Biochemist: The target is the assimilatory nitrite reductase small subunit: MNWLDICSLDEINPLGSRVVAGPKGDIAIFRAADDQVFALDDRCPHKGGPLSQGLIYGKRVACPLHNWQIELESGEAVAPDQGCAHRHPVRVENGRVLLGLDSVALCA

The starting nanobody, numbered sequentially, is: EVKLVESGGGLVQPGGSLRLSCAASGGTLSYHYVGWYRQTPGKQRDLVADISYFGTTNYGDSVKGRFTISRDNTKNTVYLQMNSLKPEDTAVYYCARSKNPLLRIRPDEEAYWGQGTQVTVSS

This is the structural model for those sequences.
Amino acid sequence: MNWLDICSLDEINPLGSRVVAGPKGDIAIFRAADDQVFALDDRCPHKGGPLSQGLIYGKRVACPLHNWQIELESGEAVAPDQGCAHRHPVRVENGRVLLGLDSVALCA
Amino acid sequence: EVKLVESGGGLVQPGGSLRLSCAASGGTLSYHYVGWYRQTPGKQRDLVADISYFGTTNYGDSVKGRFTISRDNTKNTVYLQMNSLKPEDTAVYYCARSKNPLLRIRPDEEAYWGQGTQVTVSS
């Protein structure tokens, strides 16, 4: 897997996100309050709303269009809603956010 | 080093159309976020439309369906086709290219900005 150096972690606000270009569409990188990062397609599985504009609660993001909650770790909609936003490998190394654009985790 | 020059602004009646152009020199518009932002006096610059490194387009909610962004890599130019113009579209329009090729530009972030072109939609 090839890791792409995107930015410093400090360039993503806590409880915020940044939008990154992906070959199949925009990717949102979320920063939780504990500085863990998560990367999902910037597209709510319901109607395609931009998840990057949603509110982060713990390890979930609420879609701005219809308030679907999406688990940041899995990309899956919180029950009773169904669907998922595809995940992308992401990690922080030495304060840098690294993204794996060559891999896309499948939804079950 | 990268310089962006906007053109195509002017005065137009409501319902009319304009096409903005942004030509770049000293660097390429290919393989970067490039976009159009607009600003009214006393307000922050708002995203109108951008096109990503890979060509994915994004639009502000108030312009979806009316505006179209495109990029011509052979001419090193990005365009904004503005249709069905409303008085609320009156603003100075700025072209911008990201410094980090993969990150969407935030208005308060370092990027290459043009000097702006005025669009006025008279009621």
């Amino acid at each position: 897997m090839n890791w792409l150096d995107i930015c410093s972690l400090d360039e993503i606000n806590p409880l915020g996100s940044r939008v990154v270009a992906g070959p199949k569409g925009d990717i949102a990188i979320f920063r939780a309050a504990d500085d863990q990062v998560f990367a999902l397609d910037d597209r709510c599985p319901h109607k395609g709303g931009p998840l990057s504009q949603g509110l982060i609660y713990g390890k979930r993001v609420a879609c701005p269009l219809h308030n679907w909650q999406i688990e940041l770790e899995s990309g899956e909609a919180v029950a009773p809603d169904q669907g998922c936003a595809h995940r992308h490998p992401v990690r922080v190394e030495n304060g840098r956010v690294l993204l794996g654009l060559d891999s896309v985790a499948l939804c079950a | 080093e990268v310089k962006l020059v906007e053109s195509g602004g002017g005065l137009v009646q409501p319902g009319g159309s304009l096409r903005l152009s942004c030509a770049a020199s000293g660097g390429t518009l290919s393989y970067h976020y490039v976009g159009w932002y607009r600003q009214t006096p006393g307000k922050q610059r708002d995203l109108v439309a951008d096109i990503s490194y890979f060509g994915t387009t994004n639009y502000g909610d108030s312009v979806k369906g009316r505006f179209t962004i495109s990029r011509d890599n052979t001419k090193n130019t990005v365009y904004l086709q503005m249709n069905s113009l409303k008085p609320e579209d009156t603003a100075v329009y700025y072209c911008a290219r990201s410094k980090n090729p993969l990150l969407r530009i935030r208005p308060d972030e370092e990027a290459y900005w043009g000097q702006g072109t005025q669009v006025t939609v008279s009621s």

Structural biologist: Every structure here, and every verdict on binding, is computed rather than measured.

Biochemist: The first round pairs Y33R with L103F. In CDR1, Tyr33 rests against target Val20 and Ala21, hydrogen-bonding to Ala21's backbone and Asp26. In CDR3, Leu103 contacts target Ile6, Cys7 and Arg18. What are they likely to do to binding?

Structural biologist: Likely diminish it greatly. No reliable binding pose emerges, and either mutation could be responsible. The starting design remains our reference.

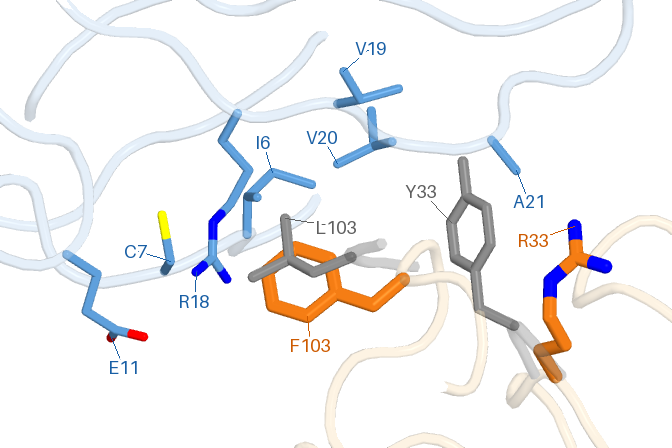
L103F and Y33R near target Ile6, Arg18 and Ala21, with old side chains gray, new ones orange and target residues blue. Here and below, any dashes link polar atoms that lie close in one sampled model; only those that persist from model to model count as bonds in the text.

Biochemist: Next, Y33H changes that same tyrosine, while F54Y alters CDR2's Phe54, which lies against target Ala21, Gly22 and Pro23. Do they affect binding at all?

Structural biologist: Yes, they're predicted to weaken it sharply, leaving no dependable pose. Histidine may be too short to reproduce Tyr33's hydrogen bonds.

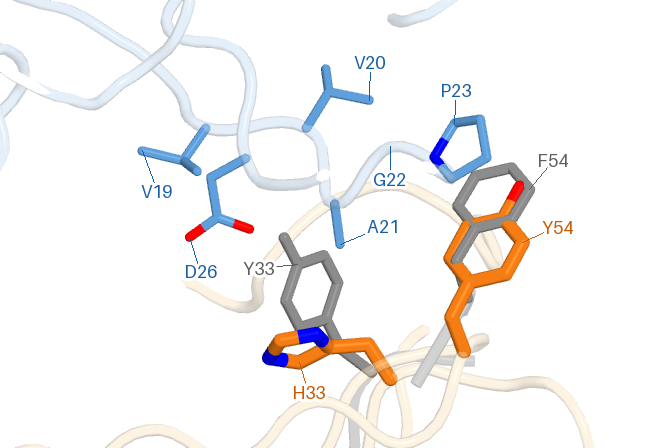
F54Y and Y33H near target Ala21, Pro23 and Asp26.

Biochemist: Now F54Y comes with E109D. CDR3's Glu109 forms a salt bridge with target Arg18 but sits near target Glu11. How would you characterise the impact on the bound state?

Structural biologist: It's predicted to be stabilised, and this becomes the reference. Tyr54 keeps the same contacts, and Asp109 keeps the bridge without approaching Glu11, though Leu103 loses target Cys7. The shorter acid may ease repulsion, but neither mutation is tested alone.

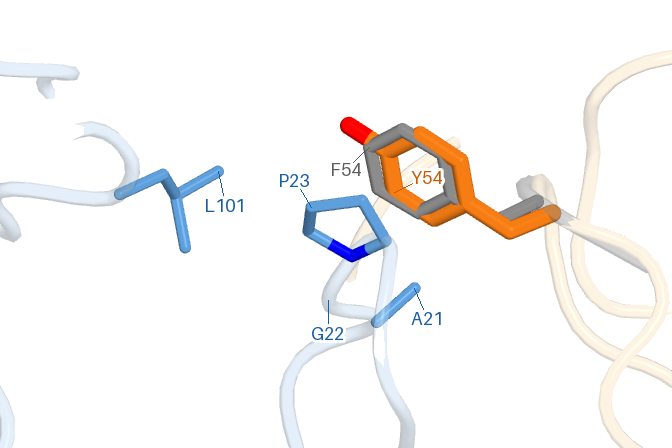
F54Y beside target Ala21, Gly22 and Pro23.

Biochemist: Y33M replaces the hydrogen-bonding tyrosine, and S52E replaces a CDR2 serine that grazes target Ala21 and Asp26. Does that favour binding or disfavour it?

Structural biologist: Disfavours it, in the model. Met33 hardly reaches Ala21, while Glu52 contacts Ala21 but brings negative charge near Asp26. Repulsion and the lost hydrogen bonds probably outweigh new CDR3 contacts.

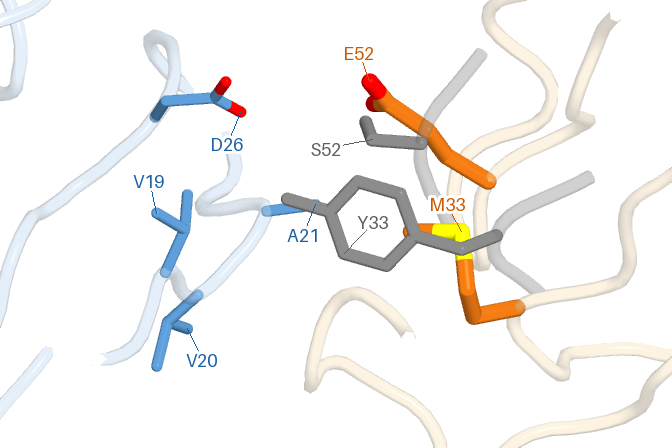
Y33M and S52E near target Val20, Ala21 and Asp26.

Biochemist: CDR2's Asn58 brushes target Asp26, and CDR3's Asn100 hydrogen-bonds to target Ile6's backbone. True or false: N58Y with N100H would outperform the reference.

Structural biologist: True, it's predicted to, and both carry forward. Tyr58 hydrogen-bonds to target Gln53. His100 bonds to the backbone of target Asp5 and Ile6 and leans on Ile6, which Leu103 releases. Longer reach may help at either position.

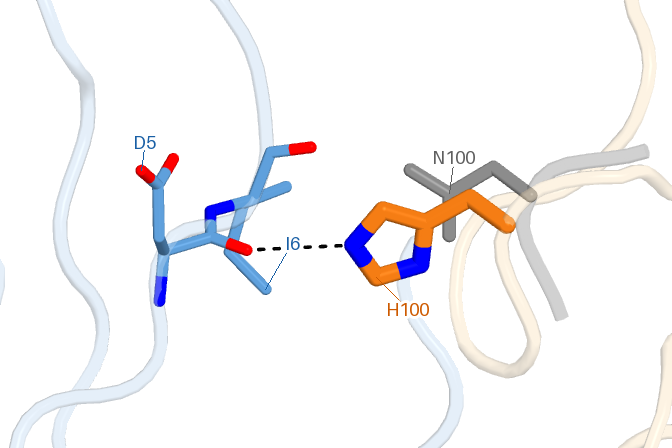
N100H beside target Asp5 and Ile6.

Biochemist: CDR3's Glu110 has no lasting contact with the target. What's E110Y likely to do?

Structural biologist: Likely diminish binding severely, as the model finds no convincing pose. Direct contacts don't explain this.

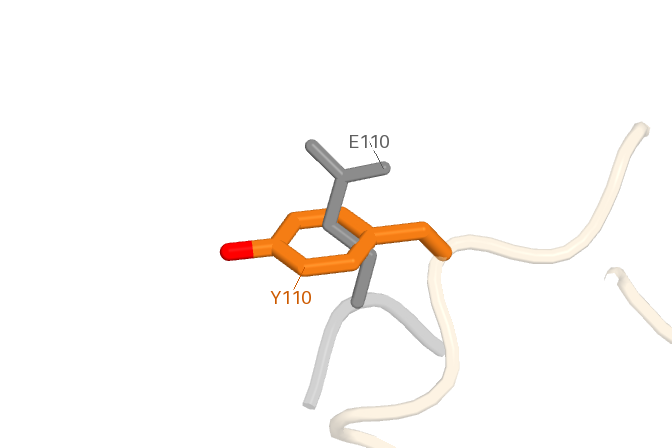
E110Y, with no target residue close enough to draw.

Biochemist: S52N enlarges the serine near target Asp26, and L103D replaces the leucine resting on target Arg18. Do they do anything to binding?

Structural biologist: Yes, predicted binding weakens drastically, with no settled pose. Aspartate might seem to suit arginine, but this spot may need nonpolar packing, or Asn52 may crowd its neighbours.

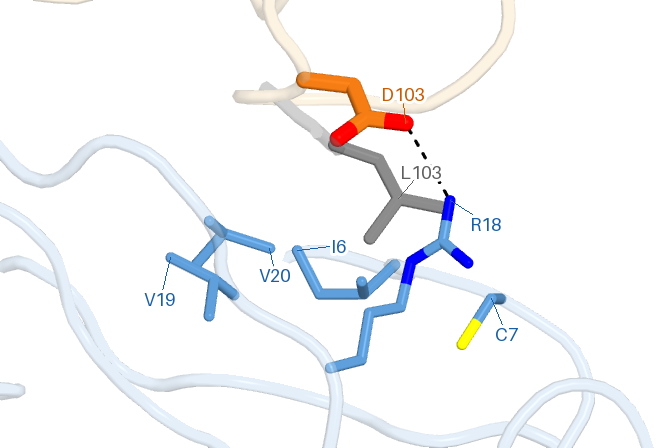
L103D near target Ile6, Cys7 and Arg18.

Biochemist: Y33V and Y54W change both tyrosines around target Ala21. What happens to the bound state?

Structural biologist: It's strongly destabilised in the prediction. Val33 only skims Ala21, and Trp54 trades Ala21 for target Leu101. Tyr58 and His100 lose their earlier hydrogen bonds, with His100 turning to target Glu11. Shrinking one side chain while enlarging the other may shift the whole interface.

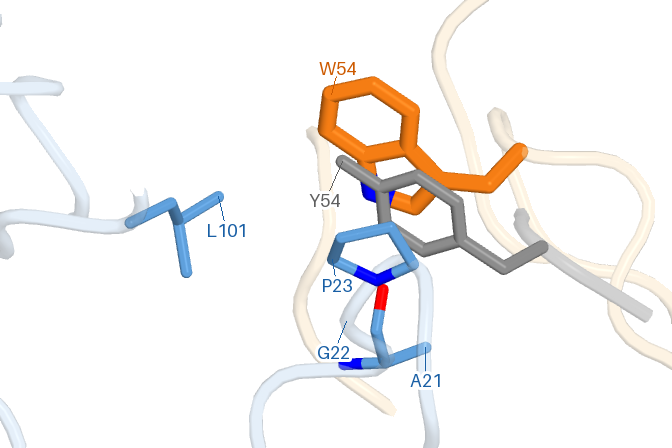
Y54W near target Gly22, Pro23 and Leu101.

Biochemist: H100P replaces the histidine bonded to the backbone of target Asp5 and Ile6. Favourable or unfavourable?

Structural biologist: Very unfavourable, by prediction, with no trustworthy pose. Proline cannot donate hydrogen bonds and may also distort the loop.

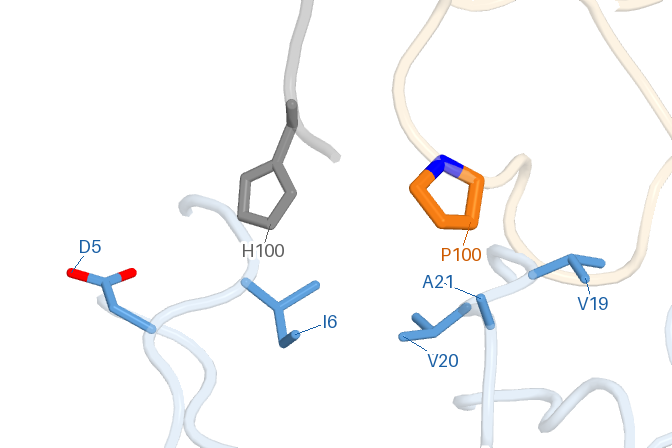
H100P, overlaid on the reference pose, near target Asp5 and Ile6.

Biochemist: CDR2's Thr56 lightly touches target Gly25 and Asp26, and Tyr58 bonds to target Gln53. True or false: T56K with Y58T would beat the reference.

Structural biologist: False, it's expected to fall far short, and its placement is uncertain. Threonine probably cannot reach Gln53, though the lysine could also be responsible.

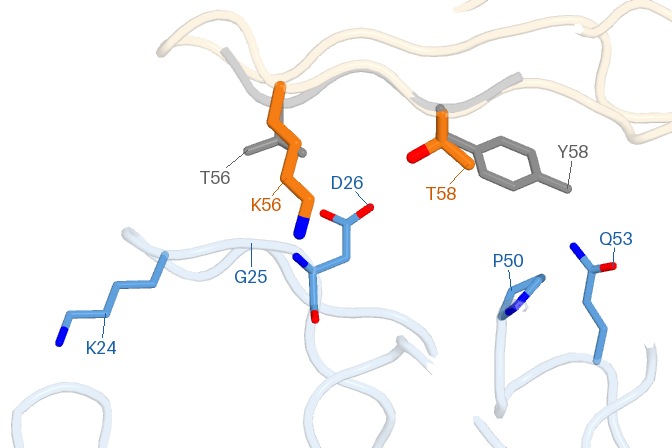
T56K and Y58T, overlaid on the reference pose, near target Asp26 and Gln53.

Biochemist: What's S52K alone likely to do, at the serine bordering target Ala21 and Asp26?

Structural biologist: Likely diminish binding greatly, with no clear pose predicted. Despite the nearby acid, there may be too little room for lysine.

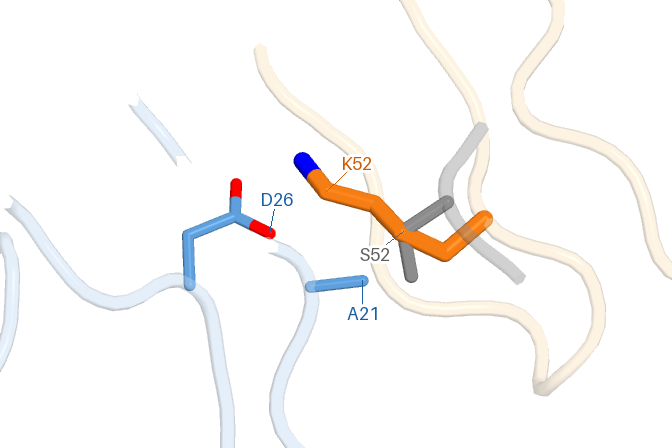
S52K, overlaid on the reference pose, beside target Ala21 and Asp26.

Biochemist: Y54K removes the ring against target Pro23. R106K changes CDR3's Arg106, which lies against target Arg18 and bonds to target Glu11's backbone. Any effect on binding?

Structural biologist: Yes, a large predicted weakening, without a reliable pose. Lysine offers neither tyrosine's ring nor arginine's flat guanidinium group, so packing could suffer at either site.

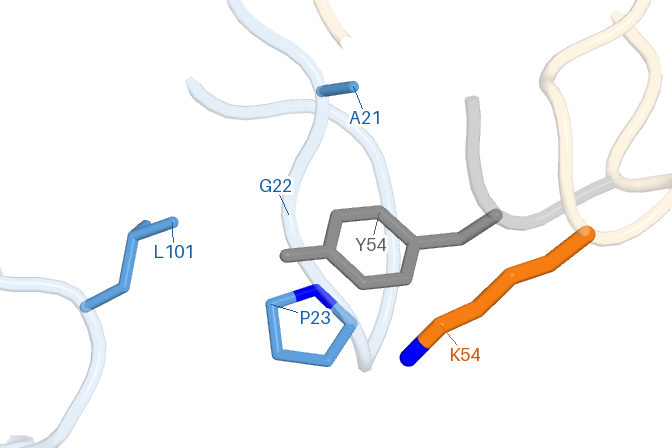
Y54K, overlaid on the reference pose, near target Ala21, Gly22 and Pro23.

Biochemist: CDR3's Leu102 touches target Ala21, and their backbones share a hydrogen bond. How would you characterise L102Y's impact?

Structural biologist: The modelled complex is greatly destabilised. Tyr102 keeps the backbone bond and reaches target Leu4, but Tyr58 and His100 lose their hydrogen bonds to the target. The bulkier ring probably nudges the binder out of position.

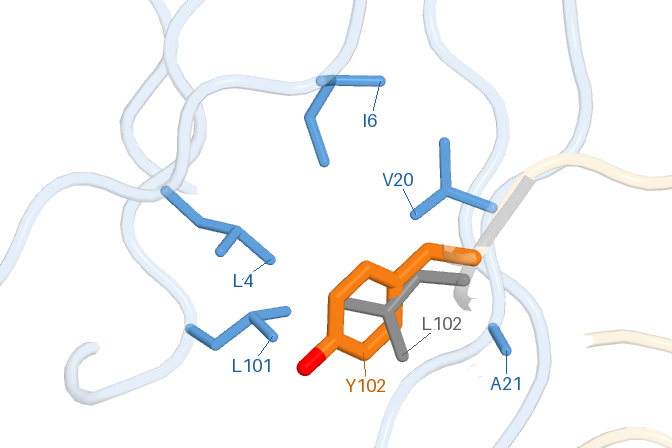
L102Y near target Leu4, Ile6 and Ala21.

Biochemist: S52G trims the serine near target Asp26, and R106S removes the arginine contacting target Glu11 and Arg18. Does this round favour binding or disfavour it?

Structural biologist: Strongly disfavours it, the prediction says, and no pose is convincing. Serine probably cannot span Arg106's contacts, and glycine may loosen CDR2.

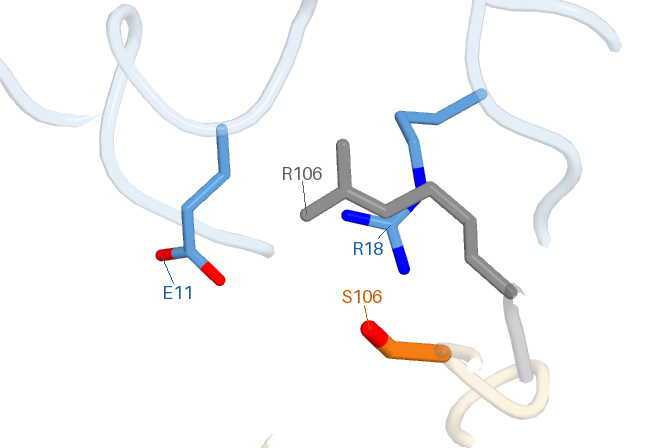
R106S, overlaid on the reference pose, near target Glu11 and Arg18.

Biochemist: L102Y with L103I changes the leucines on target Ala21 and Arg18. True or false: this would outperform the reference.

Structural biologist: False, it's predicted to do far worse, with no well-defined pose. L102Y is already damaging alone, so we learn little about isoleucine.

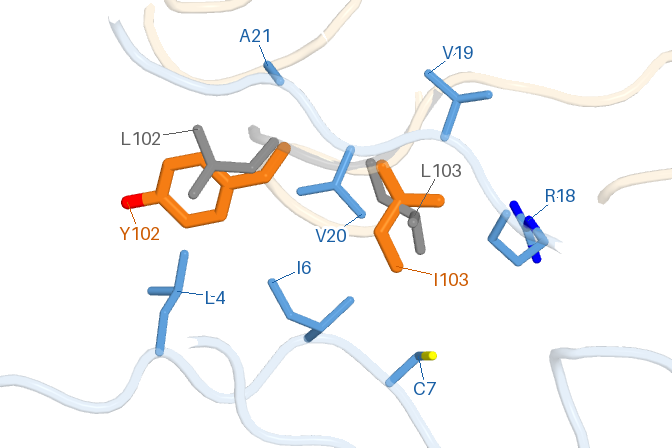
L102Y and L103I near target Leu4, Arg18 and Ala21.

Biochemist: Y54H alters the ring on target Pro23, alongside R104F. CDR3's Arg104 makes backbone hydrogen bonds with target Arg18 and Val19, rests on Val19 and forms a salt bridge with Asp26. What's the likely effect?

Structural biologist: Much weaker predicted binding, with no credible pose. Losing the salt bridge is a plausible cause, though His54 may contribute.

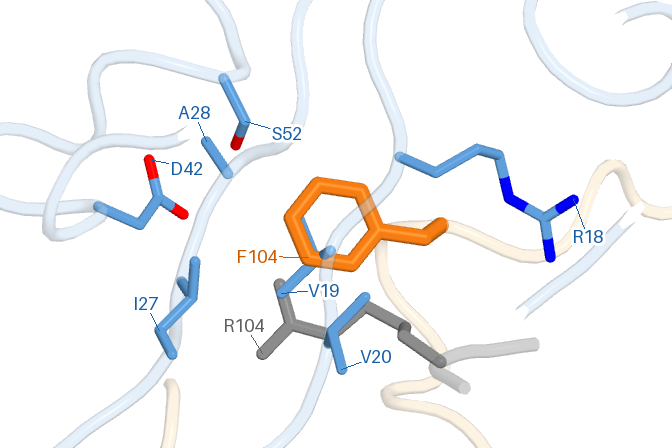
R104F, overlaid on the reference pose, near target Arg18, Val19 and Val20.

Biochemist: CDR3's Ile105 makes no persistent target contact. Does I105P do anything at all?

Structural biologist: Yes, it's predicted to strengthen binding, and it's kept. Pro105 only grazes target Arg18, but binder Arg106 now rests on target Glu11. Binder Glu110 takes over the Arg18 salt bridge from Asp109, despite approaching Glu11. Proline may hold the loop in a helpful shape.

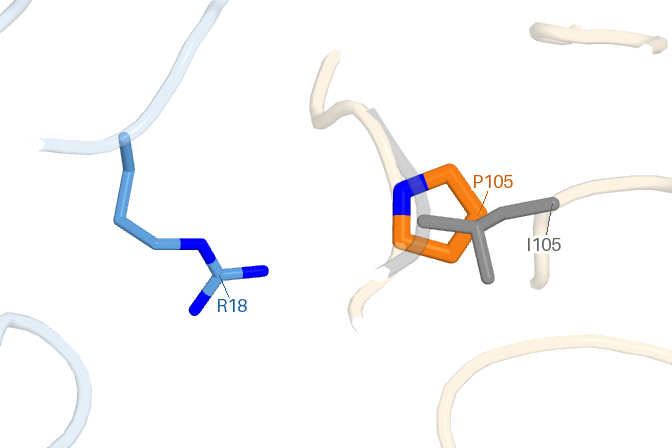
I105P beside target Arg18.

Biochemist: Which design comes out best overall?

Structural biologist: The one carrying F54Y, N58Y, N100H, I105P and E109D. It has a confidently modelled interface and is predicted to bind far better than the start: EVKLVESGGGLVQPGGSLRLSCAASGGTLSYHYVGWYRQTPGKQRDLVADISYYGTTYYGDSVKGRFTISRDNTKNTVYLQMNSLKPEDTAVYYCARSKHPLLRPRPDDEAYWGQGTQVTVSS

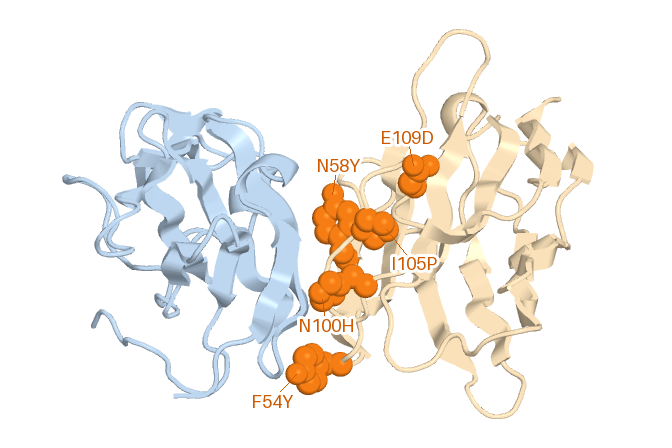
The final complex, with the target pale blue, the binder pale orange and side chains changed from the start as orange spheres.

Biochemist: So what does this target want from a binder?

Structural biologist: The predictions favour a CDR3 that pairs backbones with the target strand, Leu102 with target Ala21 and Arg104 with target Val19, while Arg104 also bridges to target Asp26. Around target Arg18, they favour nonpolar Leu103, Arg106 and a nearby acid, with Pro105 apparently shaping the loop.

They also favour binder Tyr33 and Tyr54 covering target Val20 through Pro23, and hydrogen-bonding rings at 58 and 100 reaching target Gln53 and the Asp5–Ile6 backbone. Much of that evidence comes from paired mutations, so individual credit is uncertain.

They argue against long charged residues at binder position 52, tyrosine at 102 or 110, and proline at 100. And as positions 105 and 110 show, a residue with no lasting target contact can still matter to predicted binding.